# Substitutions in a minibinder against a Lachnospiraceae cyclase family protein

The target is a cyclase family protein from Lachnospiraceae.

Target sequence: MKLYDITRELFSTAIYPGDPVPAAEPVNEIRKGDAFNLTRITLGTHSGTHMDAPWHFIPEGKTIEEITLEQTIGPCHVVALEGKVTREMLEPVVPKGCERLLIQGEIELTCEGAGYLAEKRLQLLGVEGMNVGSEETCTEIHRTLLGTGMVILENLDMSKAAPGQYVLVAAPLRMKGMDGSPVRAVLMEGENLHLTPKCETASASGNGRKLVLFDL

Starting binder: MRARLLNALAGLWRYFRDRYGEIAWREFEAIAREVFAEMGEPDFEGFLFVYDYETGKPYGAAPEDLDPAELEEAKRWQRELVRRLRERIKARQ

All structures and binding outcomes here are computed, not measured.

## The binder's first and second helices

Round 1 combines L6M and R26Q, which are expected to weaken the complex. In the starting binder, L6 in helix 1 rests against target A80, while R26 in helix 2 forms a salt bridge to target E128 and a backbone hydrogen bond to target S159. Glutamine lacks the charge for that bridge, but the variant cannot be placed reliably on the target, so neither substitution can be singled out. The starting design remains the baseline.

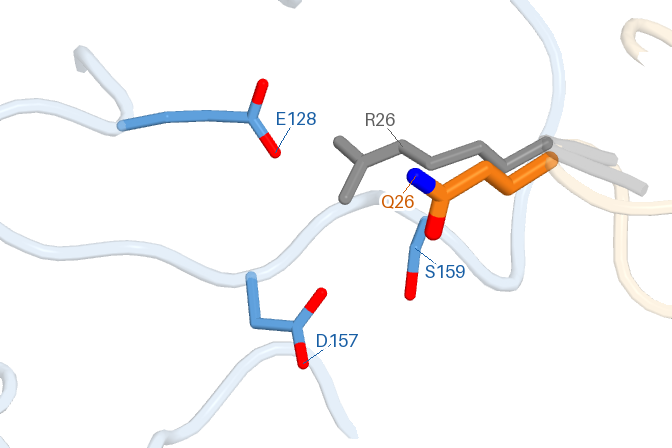
R26Q near target E128, D157 and S159, with the old side chain in gray, the new one in orange and target residues in blue. In every panel, a dashed line is a polar contact in that particular model; the discussion ignores those that don't recur across predictions.

## Around the target's C-terminal tail

With Y59L introduced in round 2, predicted affinity holds about steady. Y59, in binder strand 2, has no consistent target contact, whereas leucine reaches target F214. The pose shifts, however, costing binder K75 its contact with F214 and binder G46 its backbone bond to target R209. Gains and losses may cancel, and the baseline stays.

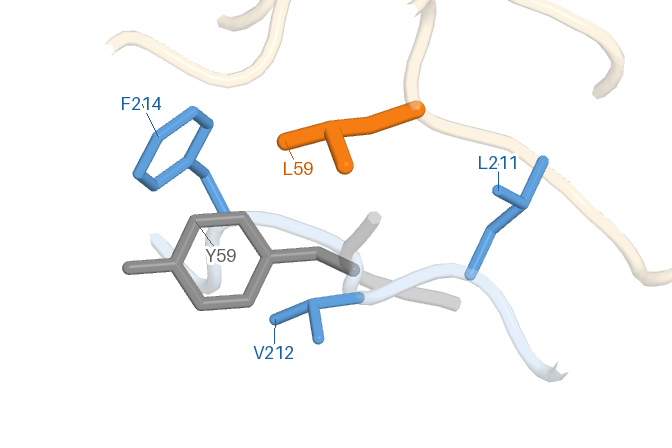
Y59L near target L211, V212 and F214, with the old binder overlaid on the new pose.

When A74F is modeled in round 3, the complex is greatly stabilized. A74, in binder helix 3, only grazes target L211, and the phenylalanine makes no consistent target contact, so the effect looks indirect. The binder settles differently: its F49 trades target V212 for L216, V50 meets target L213 and W25 gains target K160, while the G46–R209 bond and L48's contact with target L211 disappear. Perhaps the large ring changes the binder's internal packing and thus how it meets the tail. A74F enters the baseline.

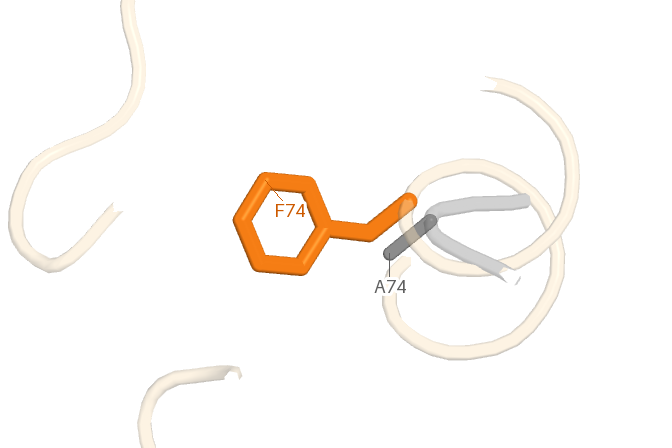
A74F, with the old binder overlaid on the new pose and no target residue close enough to draw.

Round 4 applies Y59L to this baseline, where it is expected to weaken the complex. Y59 now lies against target C199, L213 and D215, and leucine only brushes L213. Binder E64 also loses its backbone bond to target K210. The broad ring seems to matter once the pose gives it a surface to cover, which would explain the difference from round 2. Tyrosine stays.

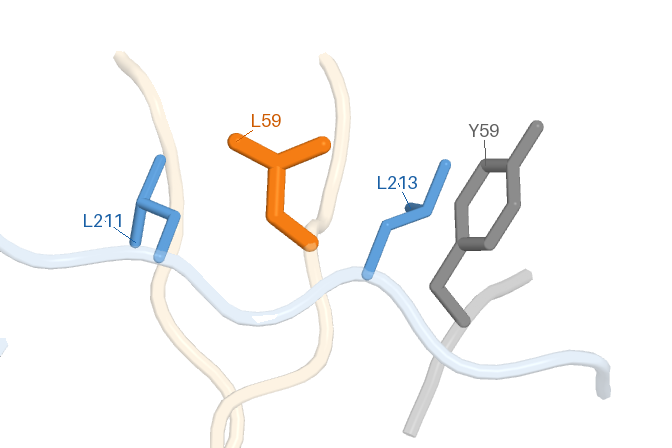
Y59L near target L211 and L213, with the old binder overlaid on the new pose.

With G60M and P63Q introduced into strand 2 in round 5, predicted affinity falls. Methionine keeps glycine's backbone bond to target F214 and adds side-chain contact with F214 and L216. Glutamine, though, only skims target R209 and L211, where proline fits closely, and binder D65 loses its salt bridge to R209. Either substitution could be responsible, and neither is kept.

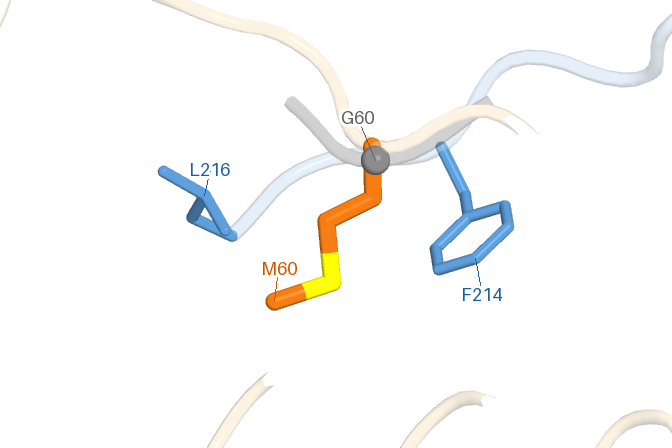
G60M beside target F214 and L216.

When L66I is modeled in round 6, the complex is destabilized. This binder loop residue goes from grazing target R209 to having no consistent contact. The pose shifts and distant contacts vanish, including binder Y53's hydrogen bond to target E189. Isoleucine branches closer to the backbone and may reshape the loop, but the local contacts do not explain the result. L66 stays.

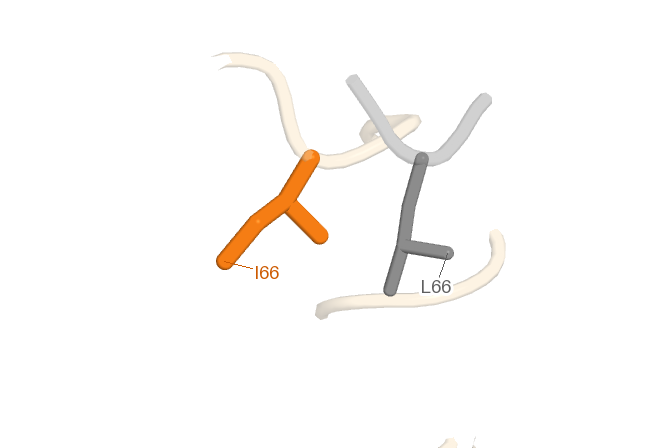
L66I, with the old binder overlaid on the new pose and no target residue near enough to show.

## Near target Y4 and K160

Round 7 pairs W13Y with D52N, and the expected result is a weaker complex. W13 in helix 1 spans target Y4 and A162, while the smaller tyrosine retains only A162. In strand 1, asparagine gives up aspartate's contact with target C199. Binder E22 also loses its salt bridge to target K2. Reduced aromatic coverage is a plausible cause, though the substitutions are not separated. Both are dropped.

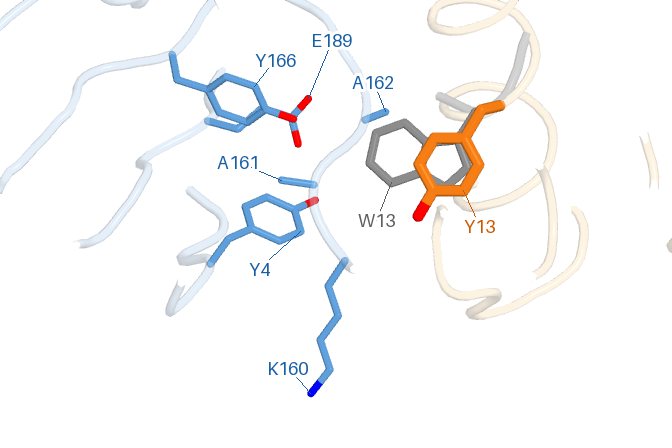
W13Y among target Y4, K160, A161, A162, Y166 and E189.

With A24T and G46R introduced in round 8, predicted affinity falls sharply. Both sit in binder loops, A24 against target K160 and G46 loosely near target N207 and L211. Larger side chains could crowd these sites or restrict the backbone, but the variant yields no trustworthy pose in which to check. The baseline stands.

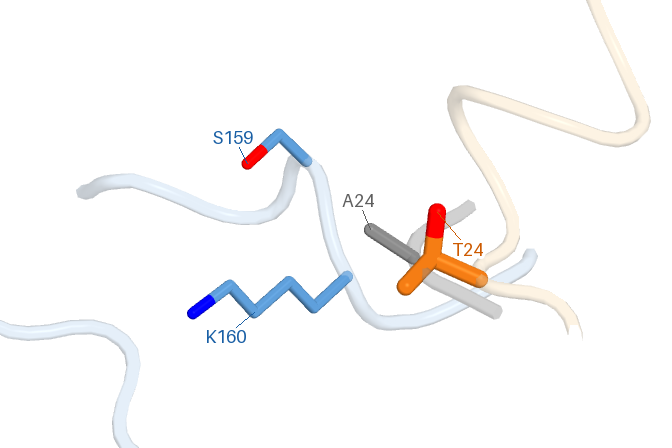
A24T beside target S159 and K160.

## Beside target V212 and F214

When A62V and Q78A are modeled in round 9, the complex is stabilized. In strand 2, valine preserves the backbone bond to target V212 but loses alanine's contact with target F214. In helix 3, alanine touches F214 as glutamine did, and binder F74 now reaches that ring too. Binder V50 and V82 lose their contacts with the tail. Valine suits a strand, alanine suits a helix, and the smaller residue at 78 may let the aromatic rings meet. The credit cannot be divided, and both join the baseline.

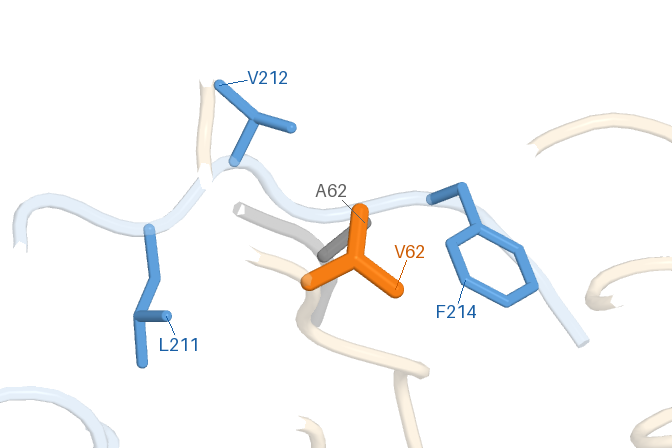
A62V near target L211, V212 and F214.

## Along binder helix 1

In round 10, A3L is expected to leave the complex about as stable as before. Alanine touches target L81, leucine extends to target E82, and binder D18 gains a salt bridge to target K2. Extra contact at this end of the helix apparently adds little, so A3 stays.

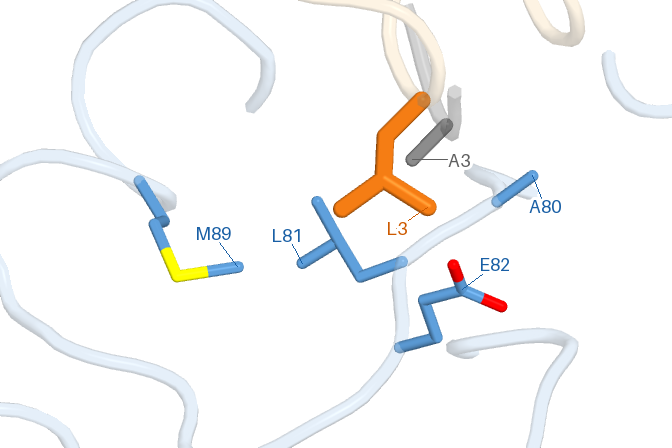
A3L near target A80, L81, E82 and M89.

With R14M introduced in round 11, predicted affinity drops steeply. Binder R14 donates hydrogen bonds to target Y166 and the backbone of target P163, and forms a salt bridge with target E189. Methionine still lies against E189 but supplies none of those polar interactions. Binder A10 also loses target P163, and W25 loses its backbone bond to target S159. This single substitution suggests that arginine's charged tip anchors the surrounding interface. R14 stays.

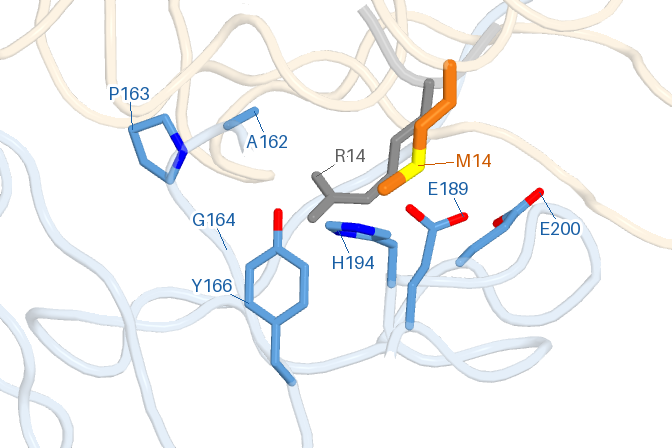
R14M among target A162, P163, G164, Y166 and E189.

## The end of the target's tail

When G60M and L71M are modeled in round 12, the complex is destabilized. M60 again adds contact with target F214 and L216, and M71 in helix 3 reaches F214, which leucine only grazes. Meanwhile binder A78 loses F214 and R79 loses L216, so the methionines may be displacing existing partners. Both variants containing G60M fare worse, although it is never tested alone. Neither substitution is kept.

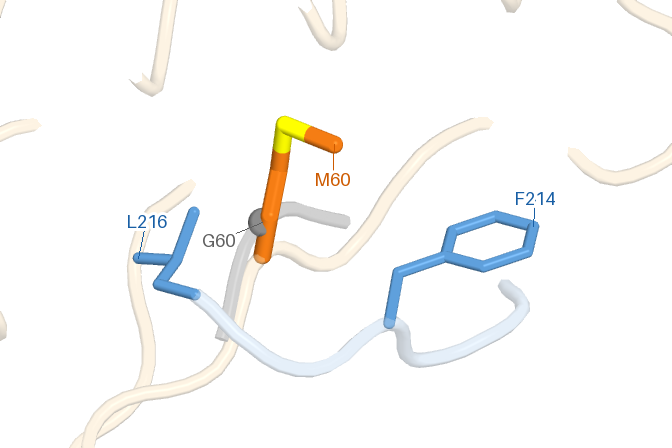
G60M next to target F214 and L216.

## The target's S159–P163 loop

Round 13 brings R14L and W25V, which are expected to weaken the complex greatly. Leucine loses arginine's polar network and scarcely reaches target E189. W25 in helix 2 covers target K160 through P163, hydrogen bonds to target Q104 and makes backbone bonds to S159 and K160. Valine retains only a contact with K160. Both losses look costly, but round 11 shows that replacing R14 alone can give a drop this large. The baseline stands.

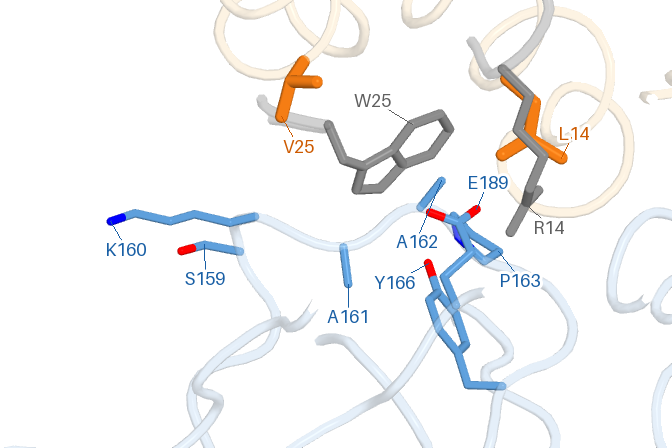
W25V and R14L near target S159 through P163, Y166 and E189.

## The binder's central loops and strand 1

With E45T introduced in round 14, predicted affinity is essentially unchanged. Either loop residue only brushes target R209, so the negative charge seems to contribute little. Binder R26 loses its salt bridge to target E128 without evident cost. E45 stays.

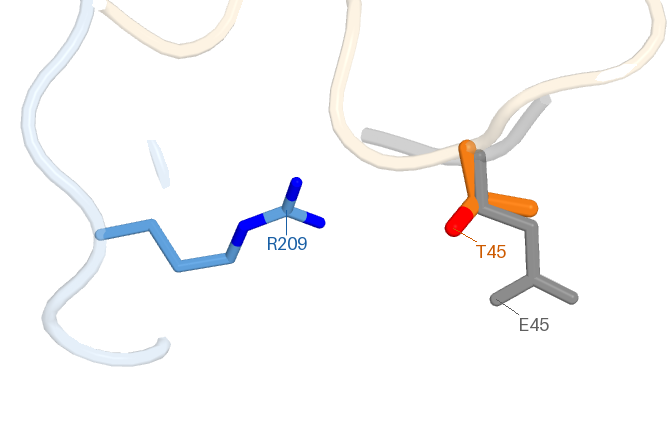
E45T beside target R209.

When Y53H is modeled in round 15, the complex is largely unaffected. Histidine keeps this binder loop against target E189 but lacks tyrosine's hydrogen bond to it, and the R26–E128 bridge disappears again. Both interactions appear dispensable here. With no gain, Y53 stays.

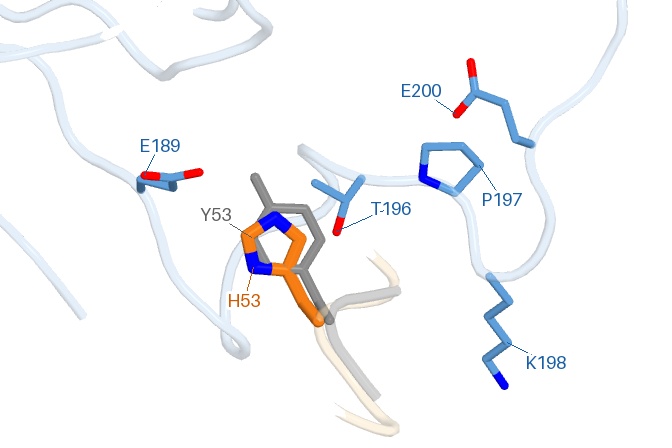
Y53H near target E189, T196, P197, K198 and E200.

In round 16, L48D and E64F are expected to make little difference to the complex. Aspartate in strand 1 gives up leucine's contact with target A204, while binder N7 and V50 pick up target V79 and L213. At loop position 64, phenylalanine preserves both the contact and the backbone bond with target K210, as befits an interaction that relies on the main chain. Opposing effects remain possible, and neither substitution is carried forward.

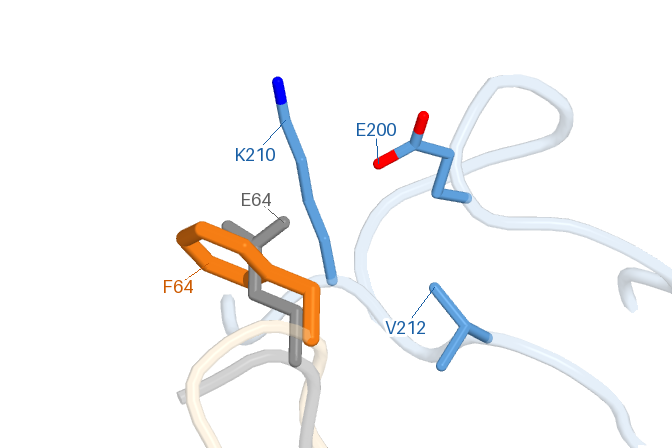
E64F near target E200, K210 and V212.

## Helix 1 near target K2 and E189

With G11Q and D18S introduced into helix 1 in round 17, predicted affinity falls sharply. Position 11 has no consistent target contact before or after, and serine loses D18's faint contact with target K2. Binder W13 and R17 lose contact with target A161 and K2, respectively. Glutamine might disturb the seating of the helix, but the contacts do not account for so large a drop. Both are discarded.

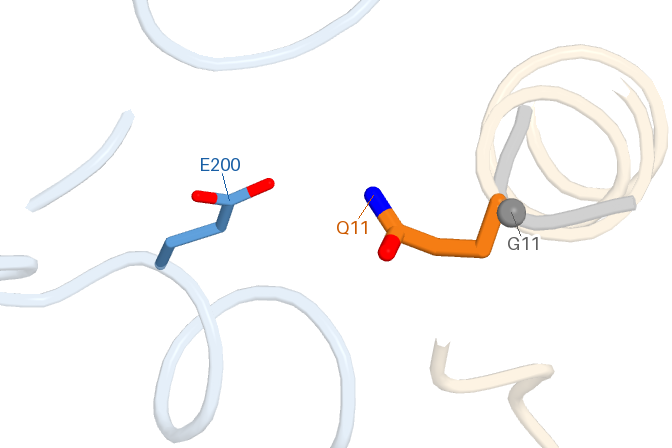
G11Q near target E200.

When R14I and R79I are modeled in round 18, the complex is strongly destabilized. Neither isoleucine holds a target contact. The R14 network to target P163, Y166 and E189 is gone, as are helix 3 residue R79's hydrogen bond to the backbone of target D215 and its contact with target L216. The result matches the other R14 replacements, so the cost of R79I itself is unknown. Both arginines stay.

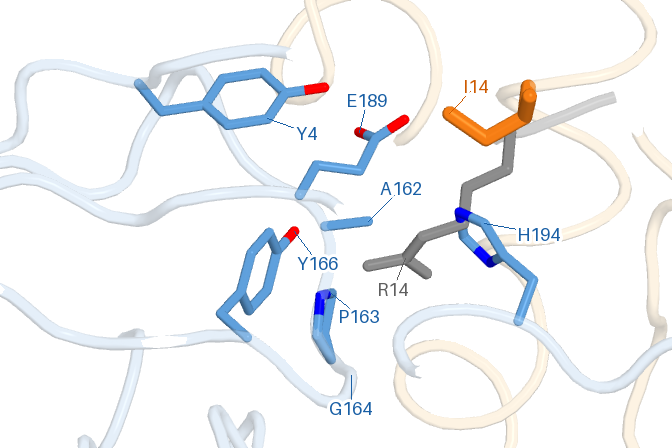
R14I among target Y4, A162, P163, G164, Y166 and E189.

## What this target wants from a binder

The best design is the round 9 baseline, carrying A62V, A74F and Q78A. It is predicted to bind far better than the start, with a confidently modeled interface.

Final binder: MRARLLNALAGLWRYFRDRYGEIAWREFEAIAREVFAEMGEPDFEGFLFVYDYETGKPYGAVPEDLDPAELEEFKRWARELVRRLRERIKARQ

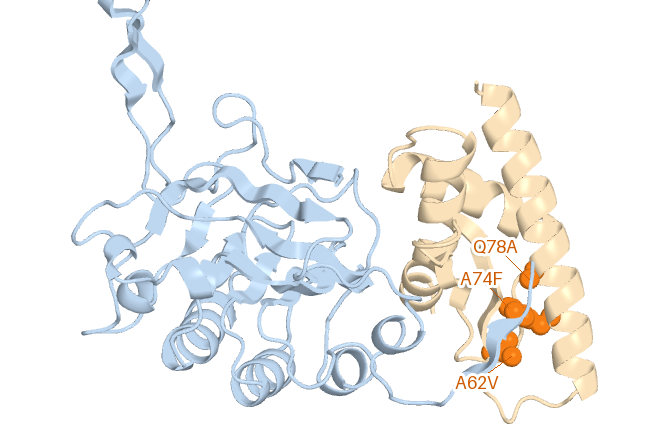
The final complex, with the target in pale blue, the binder in pale orange and side chains that differ from the start as orange spheres.

The predictions most clearly favor arginine at binder position 14, bridging target P163, Y166 and E189. Every hydrophobic replacement tried there comes with a large predicted loss. They also favor keeping the tryptophans at 13 and 25 against the target loop around A162, though that evidence comes from paired substitutions.

Along the target's tail, the favored arrangement has backbone bonds from binder G60, V62 and E64 to target F214, V212 and K210, with the broad ring of Y59 alongside. Helix 3 adds an aromatic F74 and a small A78 against target F214. Positions 3, 45 and 53 tolerate the changes tried, as do 48 and 64 together.

The predictions argue against isoleucine at 66, the paired changes at 6 and 26, 24 and 46, or 11 and 18, and probably bulk at 60. Added contacts alone do not ensure a predicted gain, and the largest improvement seems to come from changing how the binder sits on the target.